# Nanobody substitutions against an AsnC/Lrp domain protein

The target was the transcription regulator AsnC/Lrp ligand binding domain-containing protein.

Target sequence: MVPFFVQIKCKLGQSYTVANAIAEAEIASEIYSTAGDYDLLVKFYVDSGTDIGHFVNEKLQVIPGIQDTYTIITFKAFGT

Starting nanobody, numbered sequentially: EVQLVESGGGLVQAGGSLRLSCVASGIGANLKVMAWYRQPPGNERDWVATIYEDLAKYADSVKGRFTVSRDNAKNTLYLQMNSLEPEDTATYYCWDYIKDIWGQGTLVTVSS

Folding the sequences together gives this model.
């Protein structure tokens, strides 16, 4: 399985609603609230060969309360 | 075991309206994050709408024409489809986002 991260911008007042939907679906390994231009940072593990763009569209973009997403593809984990 | 069953599909003329239902049944049936998808003939499934609590989100192609709603006492999800166009012809599926389960689908045909 391979990790990637998504930053999520939520509509005002809807960050907990979005985070709860993701957590209850049990699709994310970690969910953090963040300061700045985005509201959540989510870590996912997926099978190698998964279309990450399709995963985000099917699992995240459909959730009410999400305004925008930014996917962060990672290559090497240091110190692990 | 939770099952989803769609109904209300049929043949309708362009400009018409139709209301689809999706009934959730079985032990643990509970509507939380629910969605409608559709599969036009010979094409892939397309997202239509999602409802969670009092929030709804729509695909651009249906916004303003379709309304998703639910009745939690009846474990029923609805899709009100107005101003139907031939491009809306598809098999419509409900999807439970949390449990990742699908209904069997109901066919909607919009004739010109």
């Amino acid at each position: 399985m391979v990790p990637f991260f998504v930053q999520i911008k939520c509509k005002l007042g809807q960050s907990y609603t979005v985070a709860n939907a993701i957590a209850e679906a049990e699709i994310a390994s970690e969910i953090y609230s963040t300061a700045g231009d985005y509201d959540l940072l989510v870590k996912f593990y997926v099978d190698s060969g998964t279309d990450i763009g399709h995963f985000v569209n099917e699992k995240l973009q459909v959730i009410p309360g999400i305004q925008d997403t930014y996917t962060i593809i990672t290559f090497k984990a240091f110190g692990t | 075991e939770v099952q989803l069953v769609e109904s209300g599909g049929g043949l309708v003329q362009a400009g018409g309206s139709l209301r689809l239902s999706c009934v959730a049944s079985g032990i643990g049936a509970n509507l939380k994050v629910m969605a409608w998808y559709r599969q036009p003939p010979g094409n892939e499934r397309d997202w239509v709408a999602t409802i969670y609590e009092d929030l709804a989100k729509y695909a651009d192609s249906v916004k303003g024409r379709f309304t998703v709603s639910r009745d939690n006492a009846k474990n029923t999800l609805y899709l009100q489809m107005n101003s139907l166009e031939p491009e809306d012809t598809a098999t419509y599926y409900c999807w439970d986002y949390i449990k990742d389960i699908w209904g069997q689908g109901t066919l909607v045909t919009v004739s010109s």

All structures and binding effects described here were predicted by computation, and none was measured in a laboratory.

## 1. L55M and K57S

Incorporating L55M and K57S into CDR2 was predicted to leave affinity about the same, so the starting nanobody remained the working design. Like leucine, Met55 lay against target Gln14 and Pro64. Ser57 still touched target Pro64 but lost the longer lysine's hydrogen bond to the target's Gln61 backbone.

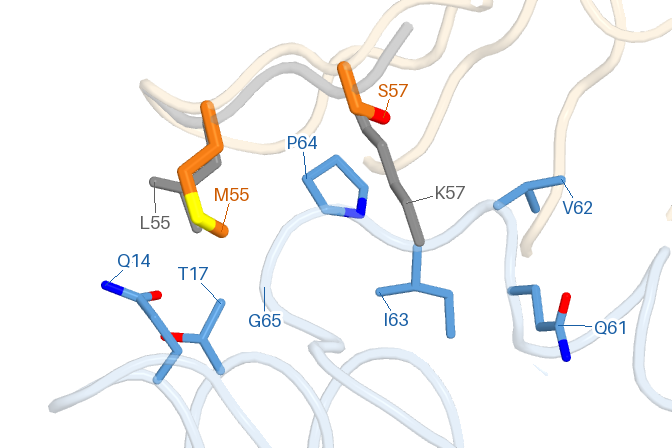
L55M and K57S, with old side chains gray, new ones orange and target residues, including Gln14, Gln61 and Pro64, blue. Each close-up shows one of several predicted models, with close polar atoms joined by dashes; the text counts only contacts that most of the models share.

## 2. Y97L

Mutant Y97L behaved as a weaker binder in the predictions. In CDR3, Tyr97 had rested against target Ala25, Lys59 and Ile63 and hydrogen-bonded to the Lys59 backbone. Leucine kept only the packing with Lys59, and new CDR2 contacts with target Thr17 and Glu24 apparently did not compensate.

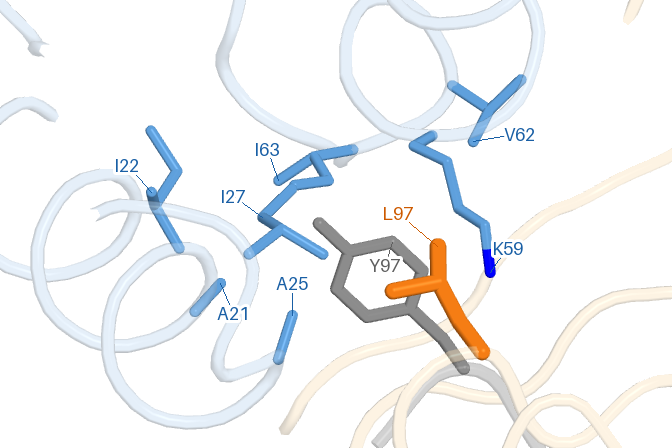
Y97L beside target Ala25, Lys59 and Ile63.

## 3. Y97Q

With Y97Q included, the binder was expected to fall far short of the working design. No reliable binding arrangement emerged. Glutamine can form hydrogen bonds, but probably could not replace the ring's packing against the target's helical residues.

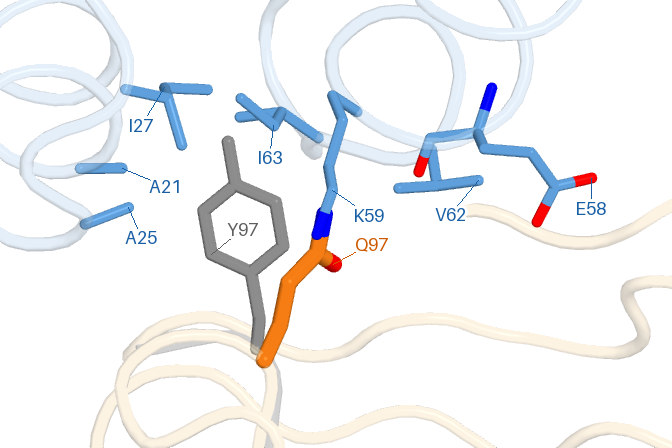
Y97Q laid onto the earlier design's pose, near target Ala25, Lys59 and Ile63.

## 4. T50I

Introducing T50I was predicted to reduce affinity sharply, and the complex could not be modelled with confidence. Thr50 in CDR2 had contacted target Val62 and Pro64 and hydrogen-bonded to the Val62 backbone. Isoleucine lacks the hydroxyl and is larger, and either difference could have mattered.

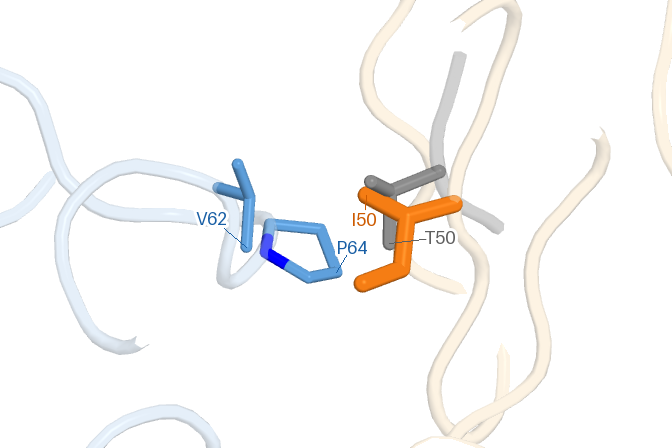
T50I beside target Val62 and Pro64.

## 5. I98N

Mutant I98N was computed to be roughly equivalent to the working design and was not kept. This CDR3 position traded packing against target Glu24 and Ala25 for a hydrogen bond to the Glu24 backbone. Nearby contacts shifted too, and the gains and losses may have balanced.

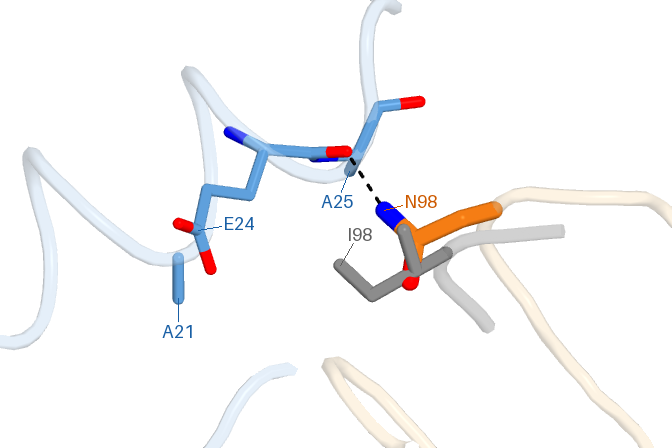
I98N beside target Ala21, Glu24 and Ala25.

## 6. A56V and K57S

With A56V and K57S present, the binder was expected to underperform the working design. CDR2 position 56 only grazed target Pro64 with either side chain, while Ser57 again lacked the bond to the target's Gln61 backbone. That loss was a plausible cause, though this mutant did not separate the substitutions.

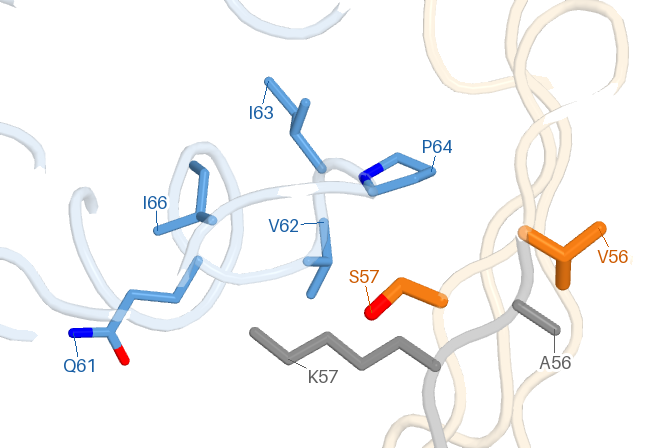
A56V and K57S near target Gln61, Pro64 and Ile66.

## 7. T50V and Y52T

Incorporating T50V and Y52T lowered predicted affinity and left the binder's placement uncertain. Valine matches threonine's shape but has no hydroxyl to offer the target's Val62 backbone. Thr52 replaced a CDR2 ring that had spanned target Thr17, Ala21 and Pro64, so either substitution could have been costly.

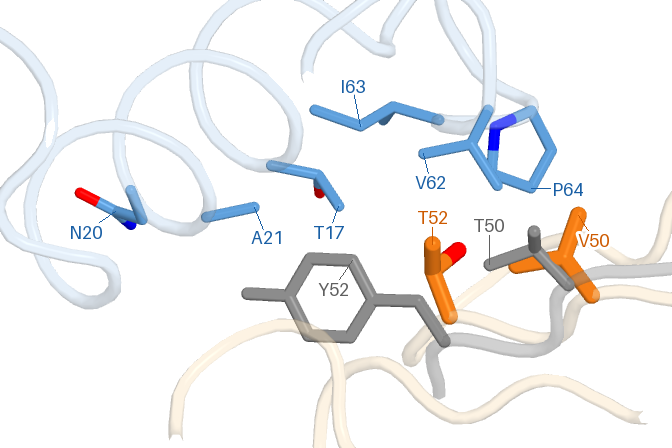
T50V and Y52T near target Thr17, Ala21, Val62 and Pro64.

## 8. Y97N

Mutant Y97N was modelled as a compromised binder, with no dependable position on the target. Like glutamine, asparagine put a polar amide in place of an aromatic ring, probably a poor match for the nonpolar target residues Ala25 and Ile63.

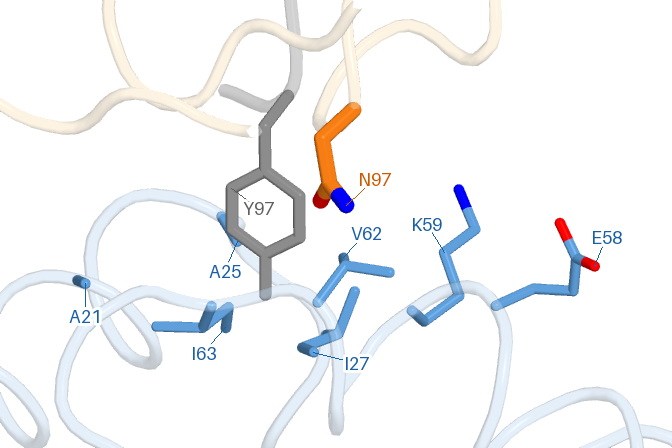
Y97N near target Ala25, Lys59 and Ile63.

## 9. L55M

With L55M alone, the binder was expected to outbind the working design, and this mutant replaced it. Met55 kept the contacts with target Gln14 and Pro64 and added Gly65, while binder Ile98 gained target Ala21. The longer, flexible side chain may have followed the target loop more closely. The comparison with mutant 1 suggested that K57S had cancelled this benefit there.

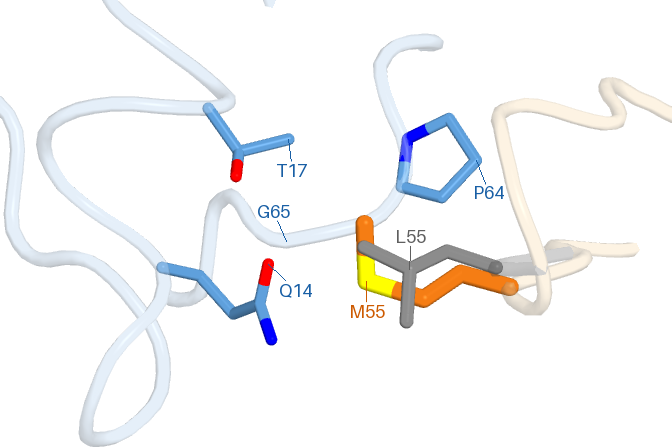
L55M beside target Gln14, Thr17, Pro64 and Gly65.

## 10. K32R and Y52R

Adding K32R and Y52R was predicted to cut affinity severely, and no convincing complex emerged. Lys32 in CDR1 had formed a salt bridge with target Glu24, which arginine could in principle preserve. Placing a charge where binder Tyr52 had met target Thr17, Ala21 and Pro64 seemed more disruptive, but neither substitution was tested alone.

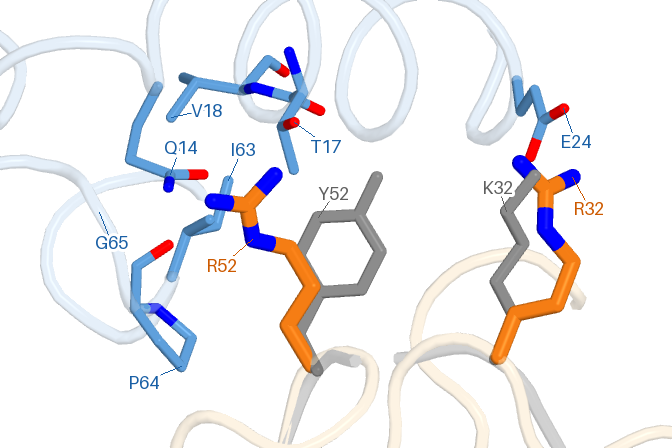
K32R and Y52R laid onto the earlier design's pose, near target Thr17, Glu24 and Pro64.

## 11. T50W and I98L

The mutant carrying T50W and I98L behaved as a far poorer binder in the predictions and could not be placed reliably. Tryptophan was probably too bulky for threonine's site against target Val62 and Pro64, and it removed the hydroxyl. Leu98 may also have disturbed the binder's packing along target Ala21, Glu24 and Ala25.

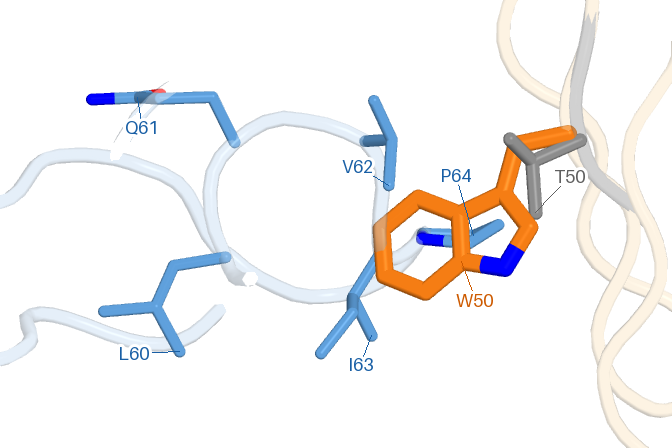
T50W laid onto the earlier design's pose, near target Gln61, Val62 and Pro64.

## 12. A56V

With A56V included, the binder was expected to track the working design closely, and the substitution was not kept. Valine, like alanine, only brushed target Pro64. This pointed to K57S as the likelier liability in mutant 6, although that mutant lacked Met55.

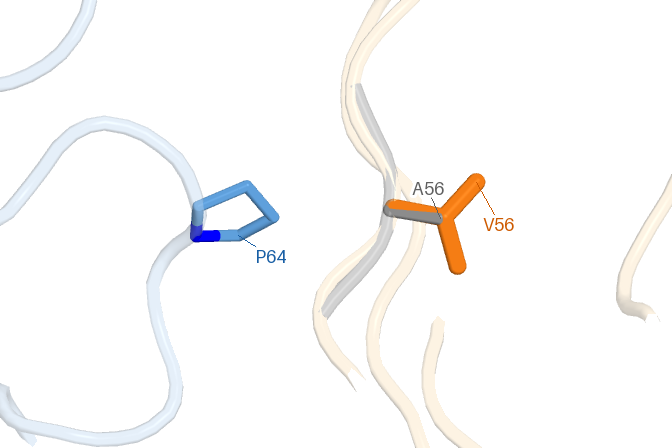
A56V near target Pro64.

## 13. E53V and D100Y

Incorporating E53V and D100Y greatly reduced predicted affinity and left the binding geometry unresolved. Asp100 in CDR3 had formed a salt bridge with target Lys59, whereas Glu53 in CDR2 scarcely reached target Thr17. Losing the charge pair was the more obvious explanation, but E53V could have contributed.

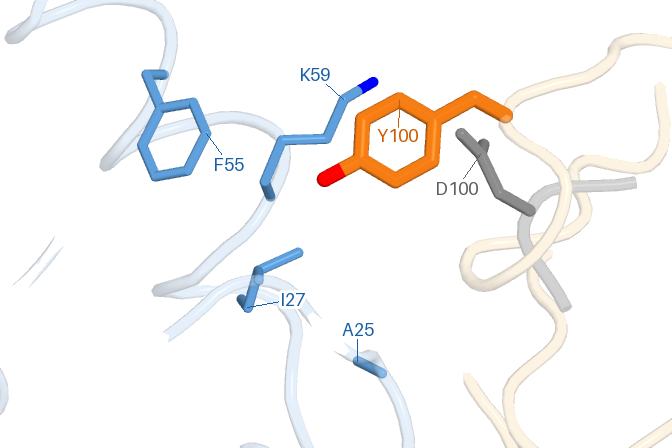
D100Y near target Ala25, Ile27, Phe55 and Lys59.

## 14. L31I and Y52L

The mutant with L31I and Y52L was modelled as an improved binder and became the working design, retaining L55M. Leu52 still packed against target Thr17, Ala21 and Pro64, though it lost a hydrogen bond that tyrosine had made to the Thr17 backbone. Binder Glu53 now settled against target Thr17, perhaps because the smaller leucine let CDR2 approach more closely. CDR1 position 31 made no consistent target contact before or after, but an indirect contribution could not be excluded.

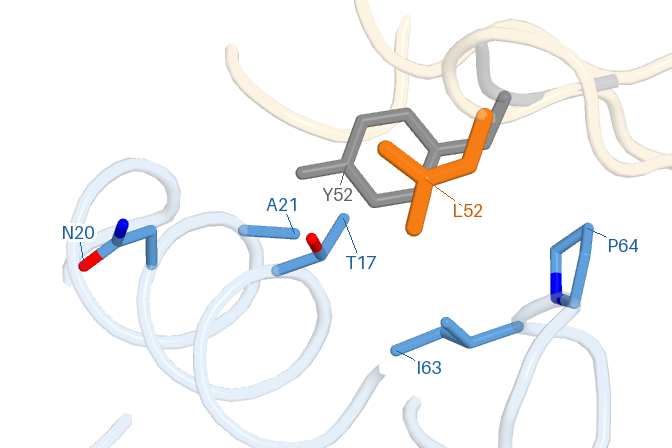
Y52L beside target Thr17, Ala21 and Pro64.

## 15. A56V

With A56V added to the new working design, predicted binding stayed about level, and alanine was retained. Binder position 56 still made only a glancing contact with target Pro64, so the extra methyl groups apparently had little to engage.

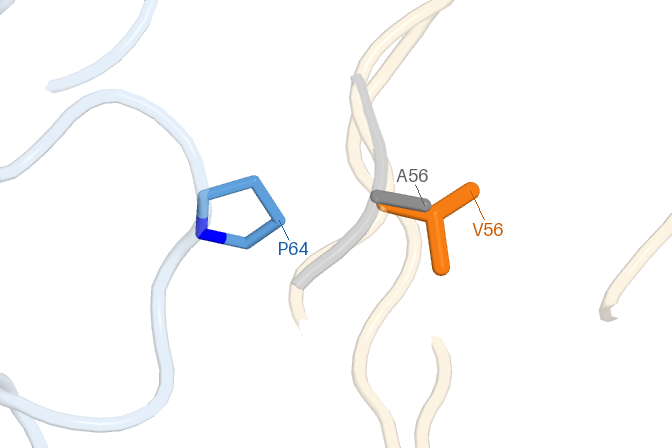
A56V alongside target Pro64.

## 16. Y97F

Introducing Y97F was predicted to reduce affinity steeply. Phenylalanine contacted target Ala25, Ile27 and Ile63 but lost both the packing and the backbone hydrogen bond at Lys59. New contacts from binder Lys57 to target Val62 and Ile63 did not rescue it. Since only the hydroxyl had been removed, that group probably anchored the ring, and the earlier amide mutants suggested that a polar group without the ring was also insufficient.

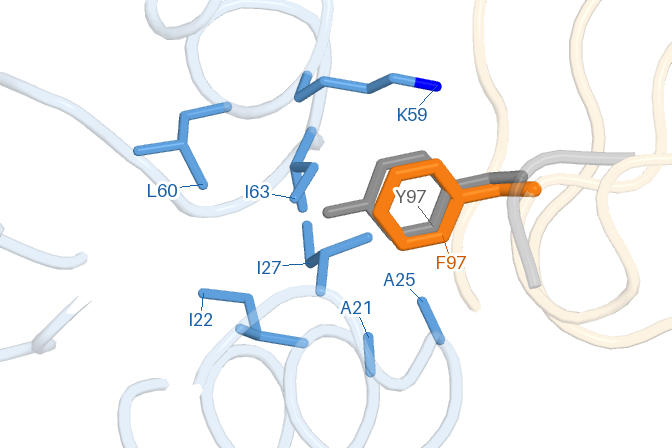
Y97F beside target Ala25, Ile27, Lys59 and Ile63.

## 17. E53G and A56I

The mutant combining E53G and A56I was computed to be a much weaker binder, with no trustworthy bound structure. Glycine removed the side chain resting on target Thr17 and may have loosened CDR2, while isoleucine added bulk near target Pro64. These modest contacts did not by themselves explain so large a loss.

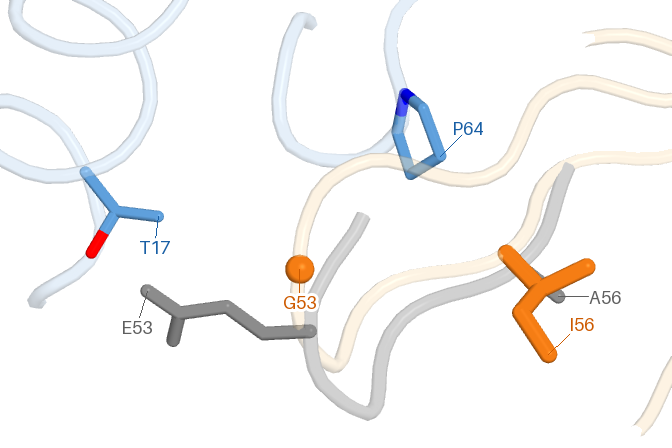
E53G and A56I laid onto the earlier design's pose, near target Thr17 and Pro64.

## 18. T50Y

With T50Y present, the binder was expected to trail the working design by a wide margin, and its placement was uncertain. Tyrosine has a hydroxyl, but at the far end of a large ring, where it probably could not reproduce threonine's close bond to the target's Val62 backbone.

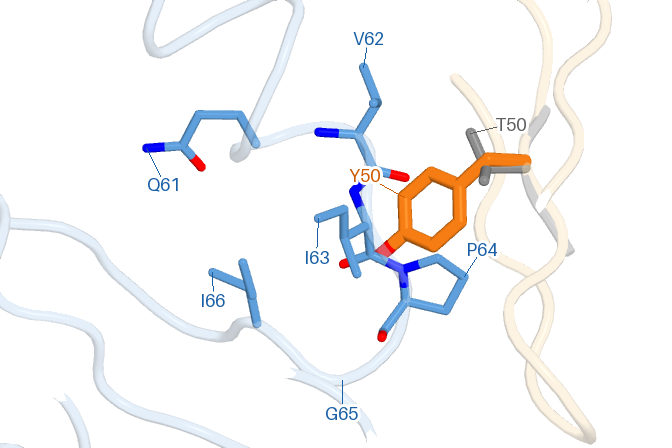
T50Y laid onto the earlier design's pose, near target Val62, Ile63 and Pro64.

## The final design

The best design was mutant 14, which carried L31I, Y52L and L55M and was predicted to bind far better than the starting nanobody. Its interface was modelled with confidence.

Final sequence: EVQLVESGGGLVQAGGSLRLSCVASGIGANIKVMAWYRQPPGNERDWVATILEDMAKYADSVKGRFTVSRDNAKNTLYLQMNSLEPEDTATYYCWDYIKDIWGQGTLVTVSS

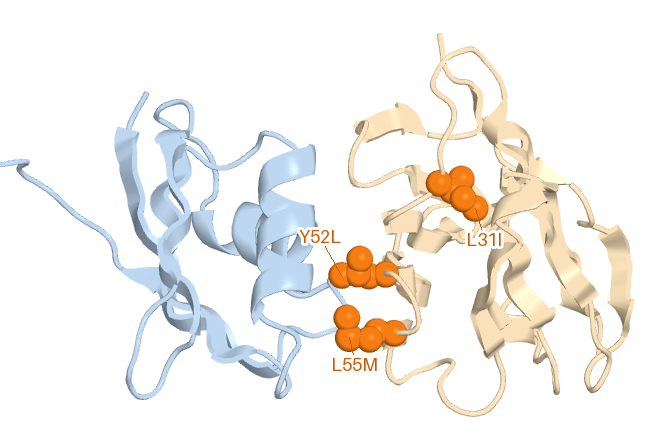
The final complex, with the target pale blue, the binder pale orange and the side chains changed by L31I, Y52L and L55M as orange spheres.

## What this target wanted from a binder

The predictions favored precisely placed hydrogen bonds to the target's backbone, surrounded by nonpolar packing. Binder Tyr97 appeared to need both ring and hydroxyl to engage target Ala25, Lys59 and Ile63, and binder Thr50 supplied a small hydroxyl-bearing side chain at target Val62. Every mutant that altered either position lost predicted affinity. Binder Lys57, which reached the backbone of target Gln61 and Ile66 in the final model, seemed preferable to serine.

Around target Pro64, the predictions favored hydrophobic CDR2 side chains: methionine at 55, and leucine at 52, the latter tested only together with Ile31. Framework Trp47 covered target Val62 and was never varied. The best design also kept two salt bridges, binder Lys32 to target Glu24 and binder Asp100 to target Lys59, though neither was probed alone. Valine at binder position 56 and asparagine at 98 were tolerated without predicted gain.

The predictions argued against enlarging binder Thr50, replacing Tyr97 even with phenylalanine, or shortening Lys57. On the weaker evidence of paired substitutions, they also disfavored a charged or small polar side chain at binder position 52 and the removal of Glu53 or Asp100.